Mutating a nanobody against a rhodanese domain-containing protein

The target is a rhodanese domain-containing protein from Alphaproteobacteria: MSMTFSIGPAKLWRKIGTAPAPVIVDVRRPEDIEASNGLLPGSAARDPRDAETWTFERSTGPIVIVCEQGHERSQMAAAHLRARGLDACVLEGGYEAWRAATLPMIDRATALRIAPTSPSLWVTRRRPKIDRVACPWLIKRFIDPQARFLFVDPPNVPAVARESGAIPFDIEGVELSHEGERCSFDTMLKLFGLKNEPSLARLALIVRGADTARPDLAAEAVGLHAVSLGLSALSGDDDHGLLRHGFVVYDALFAWLRYAADERHNWPAKAA

The starting nanobody, numbered sequentially along its chain: EVQLVESGGGLVQAGGSLRLSCVASGIKIDGDLLAWYRQPPGNERDWVATIFLDKLIYADSVKGRFTVSRDNAKNTLYLQMNSLEPEDTATYYCWDSDDNIWGQGTLVTVSS

All structures and binding effects described here are computed predictions, and none has been measured.

What does K55T do to the starting design? The binder's K55, in CDR2, rests against the target's S164 and hydrogen-bonds to its backbone. With threonine there, predicted affinity is lower. T55 still touches S164 but loses the hydrogen bond, probably because it lacks lysine's reach. The starting design remains the reference, the best design so far, on which each step builds.

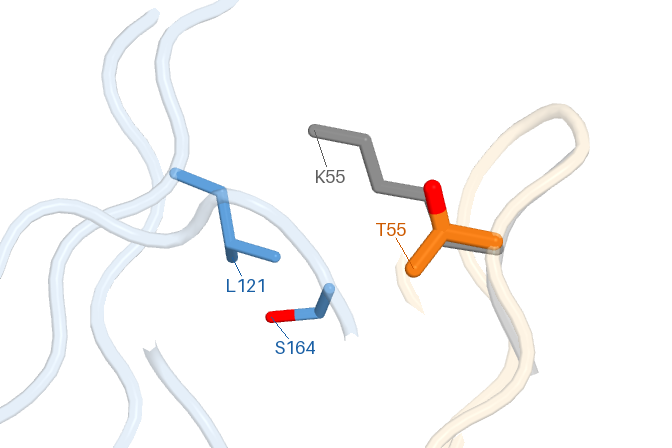
K55T beside the target's L121 and S164, with the old side chain in gray, the new one in orange and target residues in blue. Dashes in these pictures mark polar contacts in a single prediction; a bond that most other predictions lack is treated as absent in the text.

How does N100Q fare? The binder's N100, in CDR3, lies against the target's R244. This mutation comes out ahead in the prediction and joins the reference. Q100 keeps that contact, while the binder's framework W102 now meets the target's D238 and hydrogen-bonds to it. The slightly longer amide may let this edge of the interface settle more closely.

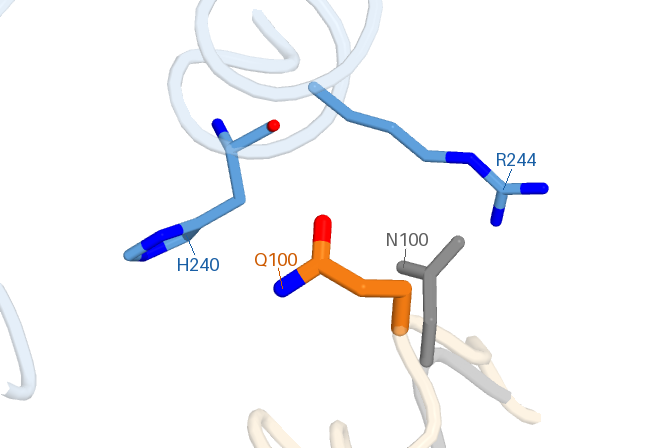
N100Q with the target's H240 and R244.

What happens with F52W? The binder's F52, in CDR2, sits against the target's P119, L121 and R148. Tryptophan brings a predicted gain and is carried forward. It touches the same residues, and the binder's R45 adds a backbone hydrogen bond to the target's R127. The broader ring plausibly covers more of the proline, the leucine and the long arginine side chain.

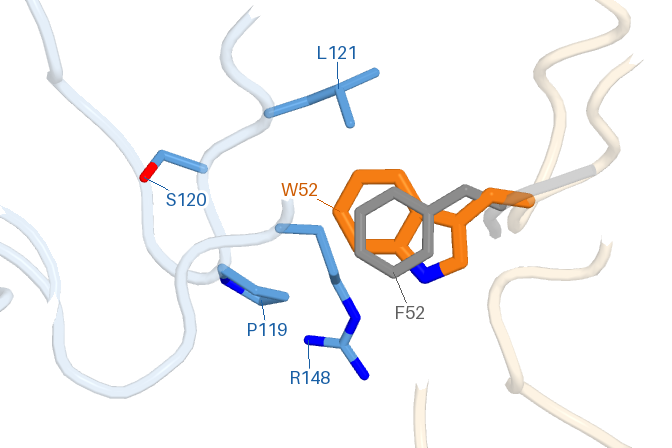
F52W among the target's P119, S120, L121 and R148.

What about D32Q, I57W and D98E together? The binder's D32, in CDR1, forms a salt bridge with the target's R58, and I57, in CDR2, nestles against V160 and S164. Its D98, in CDR3, pairs with the target's R148 while lying near the like-charged E57. The variant underperforms badly in silico and is dropped. It cannot be placed reliably on the target, so its contacts are unknown. Crowding by tryptophan or disrupted charge pairing could be responsible, but this step cannot separate them.

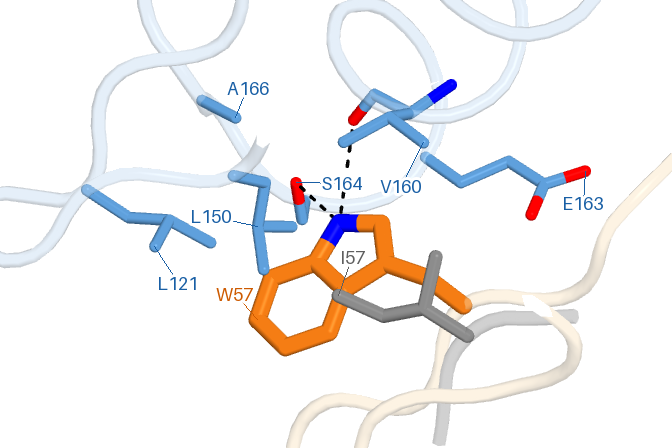
I57W with the target's L121, L150, V160, E163, S164 and A166.

And D32N on its own? This mutation takes the charge off the binder aspartate that pairs with the target's R58. The result is a predicted loss, so D32 stays. N32 makes no lasting contact with the target. Since asparagine is nearly the same size as aspartate, the negative charge is probably what matters.

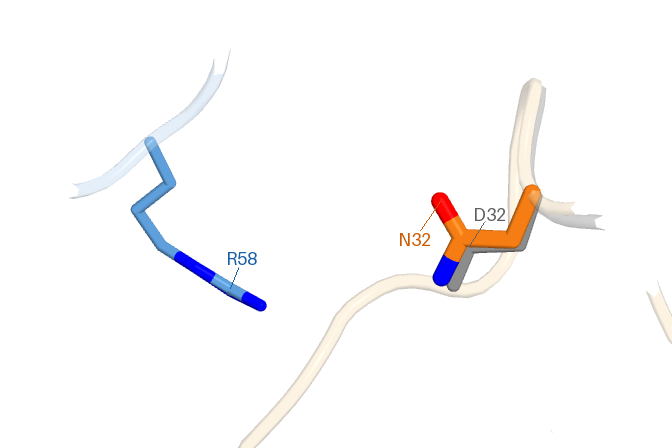
D32N beside the target's R58.

What if D32N comes with S97D and D99E? The binder's D32 and its CDR3 residue D99 both form salt bridges with the target's R58, while S97, also in CDR3, only grazes R148. Predicted affinity is about unchanged, and the reference stands. N32 and E99 both lose hold of the target, but D97 forms a salt bridge with R148. Because D32N alone is a predicted loss, the other mutations appear to compensate, most plausibly through that new bridge.

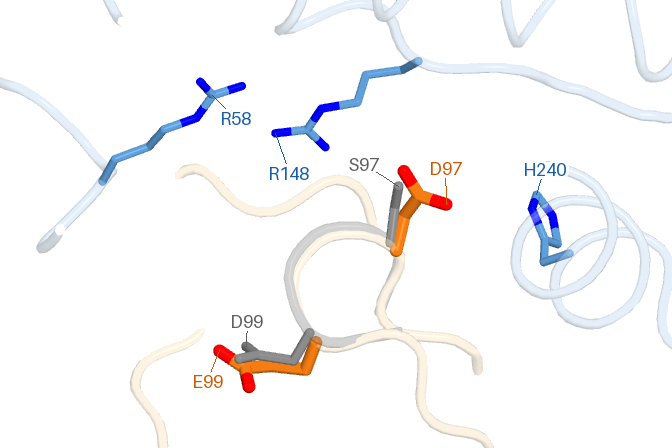
S97D and D99E with the target's R58, R148 and H240.

How does Q100S compare? In the current reference, the binder's Q100 lightly touches the target's H240 and R244. Serine comes out behind in the prediction and is not kept. It only brushes R244. Elsewhere, the binder's D32 loses its bridge to R58, its R45 trades a backbone hydrogen bond with R127 for one with R126, and its L33 meets L150. Glutamine now leads both shorter polar residues tried here, which suggests that reach helps.

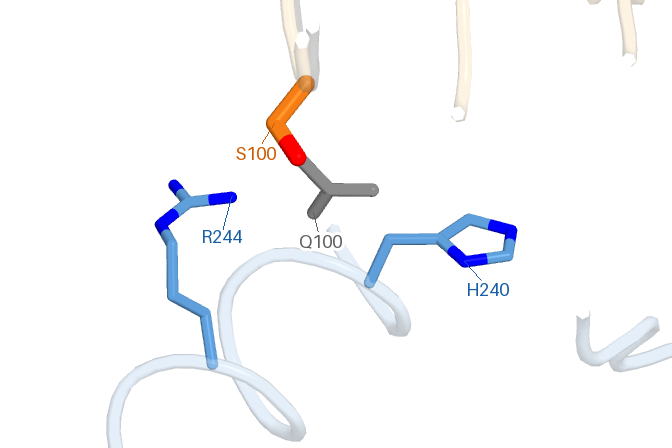
Q100S with the target's H240 and R244.

What comes of combining W52F, A59F and D96G? The binder's W52 covers the target's P119, L121 and R148, A59 in CDR2 just reaches N156, and D96 in CDR3 skims R58. The predicted loss is large, and the set is discarded. F52 keeps the same partners, F59 leans on N156 and G96 has no stable contact. The binder's S97 gains a hydrogen bond to R148, but the D32 bridge to R58 disappears and R45 again switches from R127 to R126. Undoing F52W likely contributes, and glycine may loosen CDR3, though their shares are unknown.

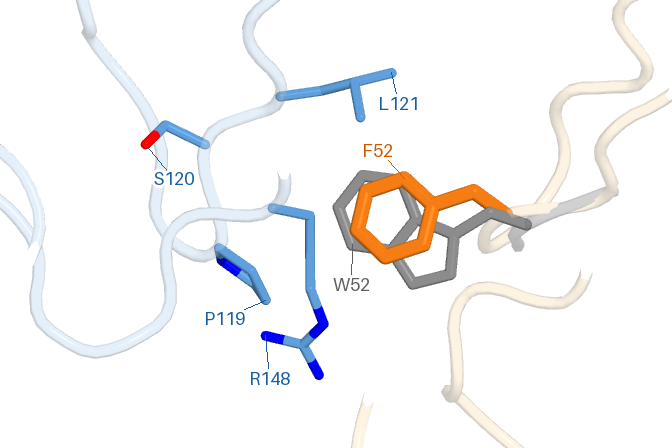
W52F among the target's P119, S120, L121 and R148.

What is the effect of D98N? The binder's D98 bridges to the target's R148 but also sits close to the negatively charged E57. Predicted affinity is far lower with asparagine, so D98 is retained. N98 makes only faint contact with either residue, and the binder's D32 loses its bridge to R58 too. The attraction to R148 seems to outweigh any repulsion from E57, and it may also position the nearby loops.

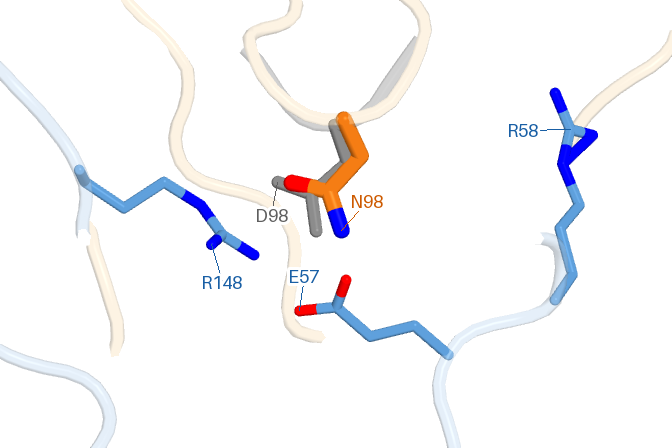
D98N with the target's E57, R58 and R148.

Where do K55M, D98L and D99S lead? The binder's K55 hydrogen-bonds to the backbone of the target's S164, while D98 and D99 pair with R148 and R58, respectively. This combination falls far behind in the prediction and is set aside. No trustworthy binding arrangement emerges. None of the new side chains can form a salt bridge, and methionine cannot donate lysine's hydrogen bond. That fits the single mutations at 55 and 98, without showing which matters most here.

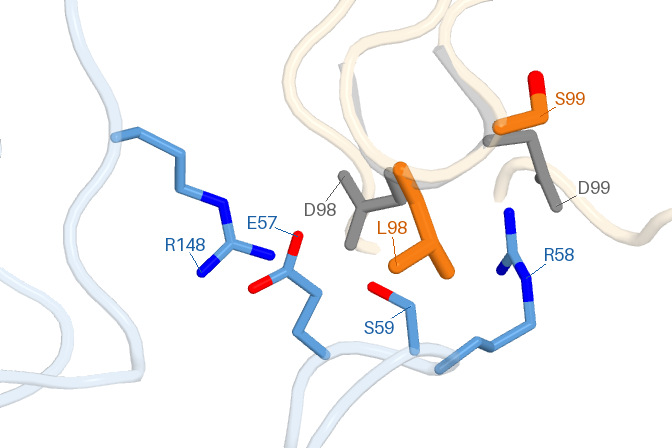
D98L and D99S, laid onto the reference's pose, with the target's E57, R58, S59 and R148.

How do K28T, D32N and D99E behave as a set? All the original binder residues engage the target's R58: K28, in CDR1, through a backbone hydrogen bond, and D32 and D99 through salt bridges. The variant underperforms in silico, leaving the reference as it is. None of the replacements keeps a consistent contact. Even E99, still acidic, fails to pair, so side-chain length may matter as well as charge. The earlier set with D32N and D99E held level, but it included S97D and kept K28.

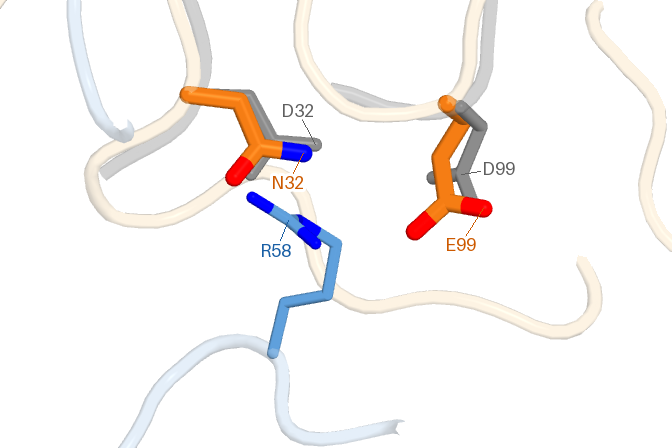
D99E and D32N beside the target's R58.

What does I57Y change? The binder's I57 fits against V160 and S164 on a target helix. Tyrosine causes a large predicted loss and is not adopted. The modelled complex is too uncertain to read contacts from. A rigid aromatic ring is probably too bulky for this spot, which would also fit the result of the set containing I57W.

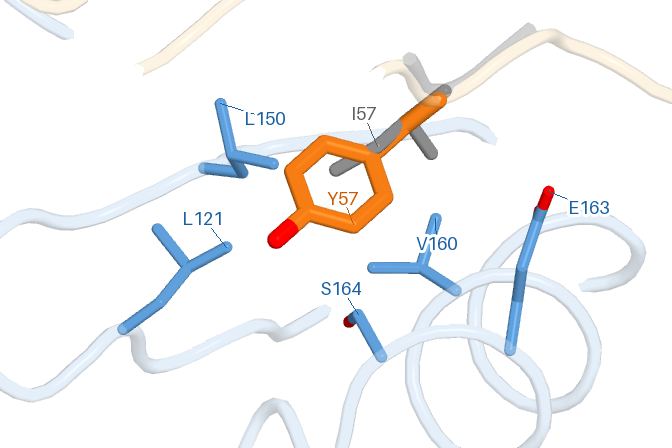
I57Y with the target's L121, L150, V160, E163 and S164.

What follows from K28S, L53Q and S97D? The binder's K28 makes a backbone hydrogen bond to the target's R58, L53 in CDR2 has no regular partner, and S97 grazes R148. This variant outperforms the reference in silico and replaces it. S28 loses the R58 contact, Q53 brushes P119, and D97 lightly touches R148 and H240, this time without a salt bridge. These contacts do not explain the gain. Removing a positive charge and adding a negative one may suit the nearby target arginines, but no single mutation can be credited.

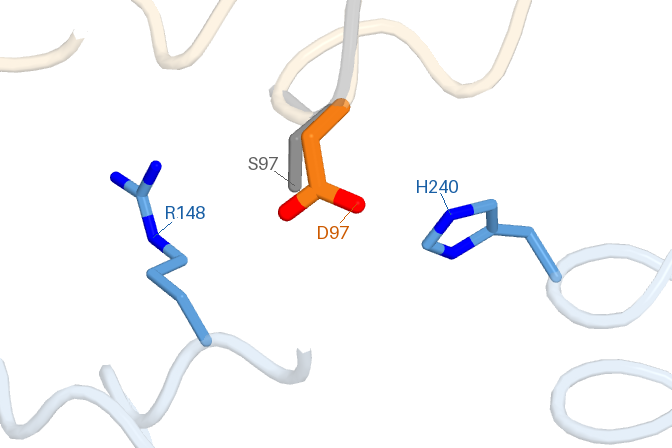
S97D with the target's R148 and H240.

What about I57V, D97H and Q100N? In the updated reference, the binder's I57 lies against the target's V160 and S164, D97 skims R148 and H240, and Q100 hydrogen-bonds to R244. Predicted affinity is much lower, and none of the mutations is kept. V57 retains its partners, and H97 rests on R148 and bonds to the backbone of F149, but N100 loses the hydrogen bond to R244. The binder also loses the hydrogen bonds from Y37 to H240 and from K55 to S164, and R45 shifts from R127 to R126. The shorter amide and the lost negative charge may both contribute.

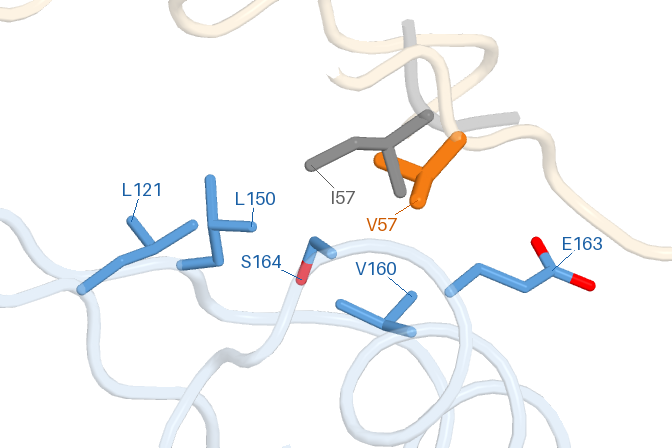
I57V with the target's L121, L150, V160, E163 and S164.

The best design overall carries K28S, F52W, L53Q, S97D and N100Q. It comes out far ahead of the start in the prediction, with a confidently modelled interface.

Its sequence is: EVQLVESGGGLVQAGGSLRLSCVASGISIDGDLLAWYRQPPGNERDWVATIWQDKLIYADSVKGRFTVSRDNAKNTLYLQMNSLEPEDTATYYCWDDDDQIWGQGTLVTVSS

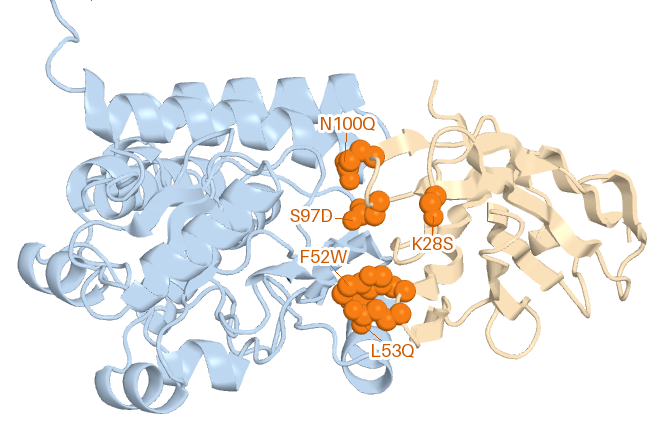
The whole final complex, with the target in pale blue, the binder in pale orange and side chains that differ from the start as orange spheres.

So what does this target want from a binder? The predictions favor short acidic side chains facing its arginines: the binder's D98 for R148, and D32 and D99 for R58, although the D32 bridge is not evident in the final model. Aspartate at 97 appears compatible but is never tested alone. They also favor tryptophan at binder position 52 over the target's P119, L121 and R148, a medium-sized aliphatic residue such as isoleucine at 57, and long polar side chains at 55 and 100, with lysine reaching S164 and glutamine reaching R244.

Unmutated binder residues supply much of the remaining modelled interface, so their contributions are untested. E44, R45, D46 and K63 form salt bridges with the target's R126, R127, D237 and E163. L33, W47 and T50 cover its R148, L150, V152 and V160, while Y37 and W95 meet H240 and W102 meets D238. The predictions argue against neutralizing binder position 32 or 98, shortening the side chain at 55 or 100, and putting a large aromatic ring at 57.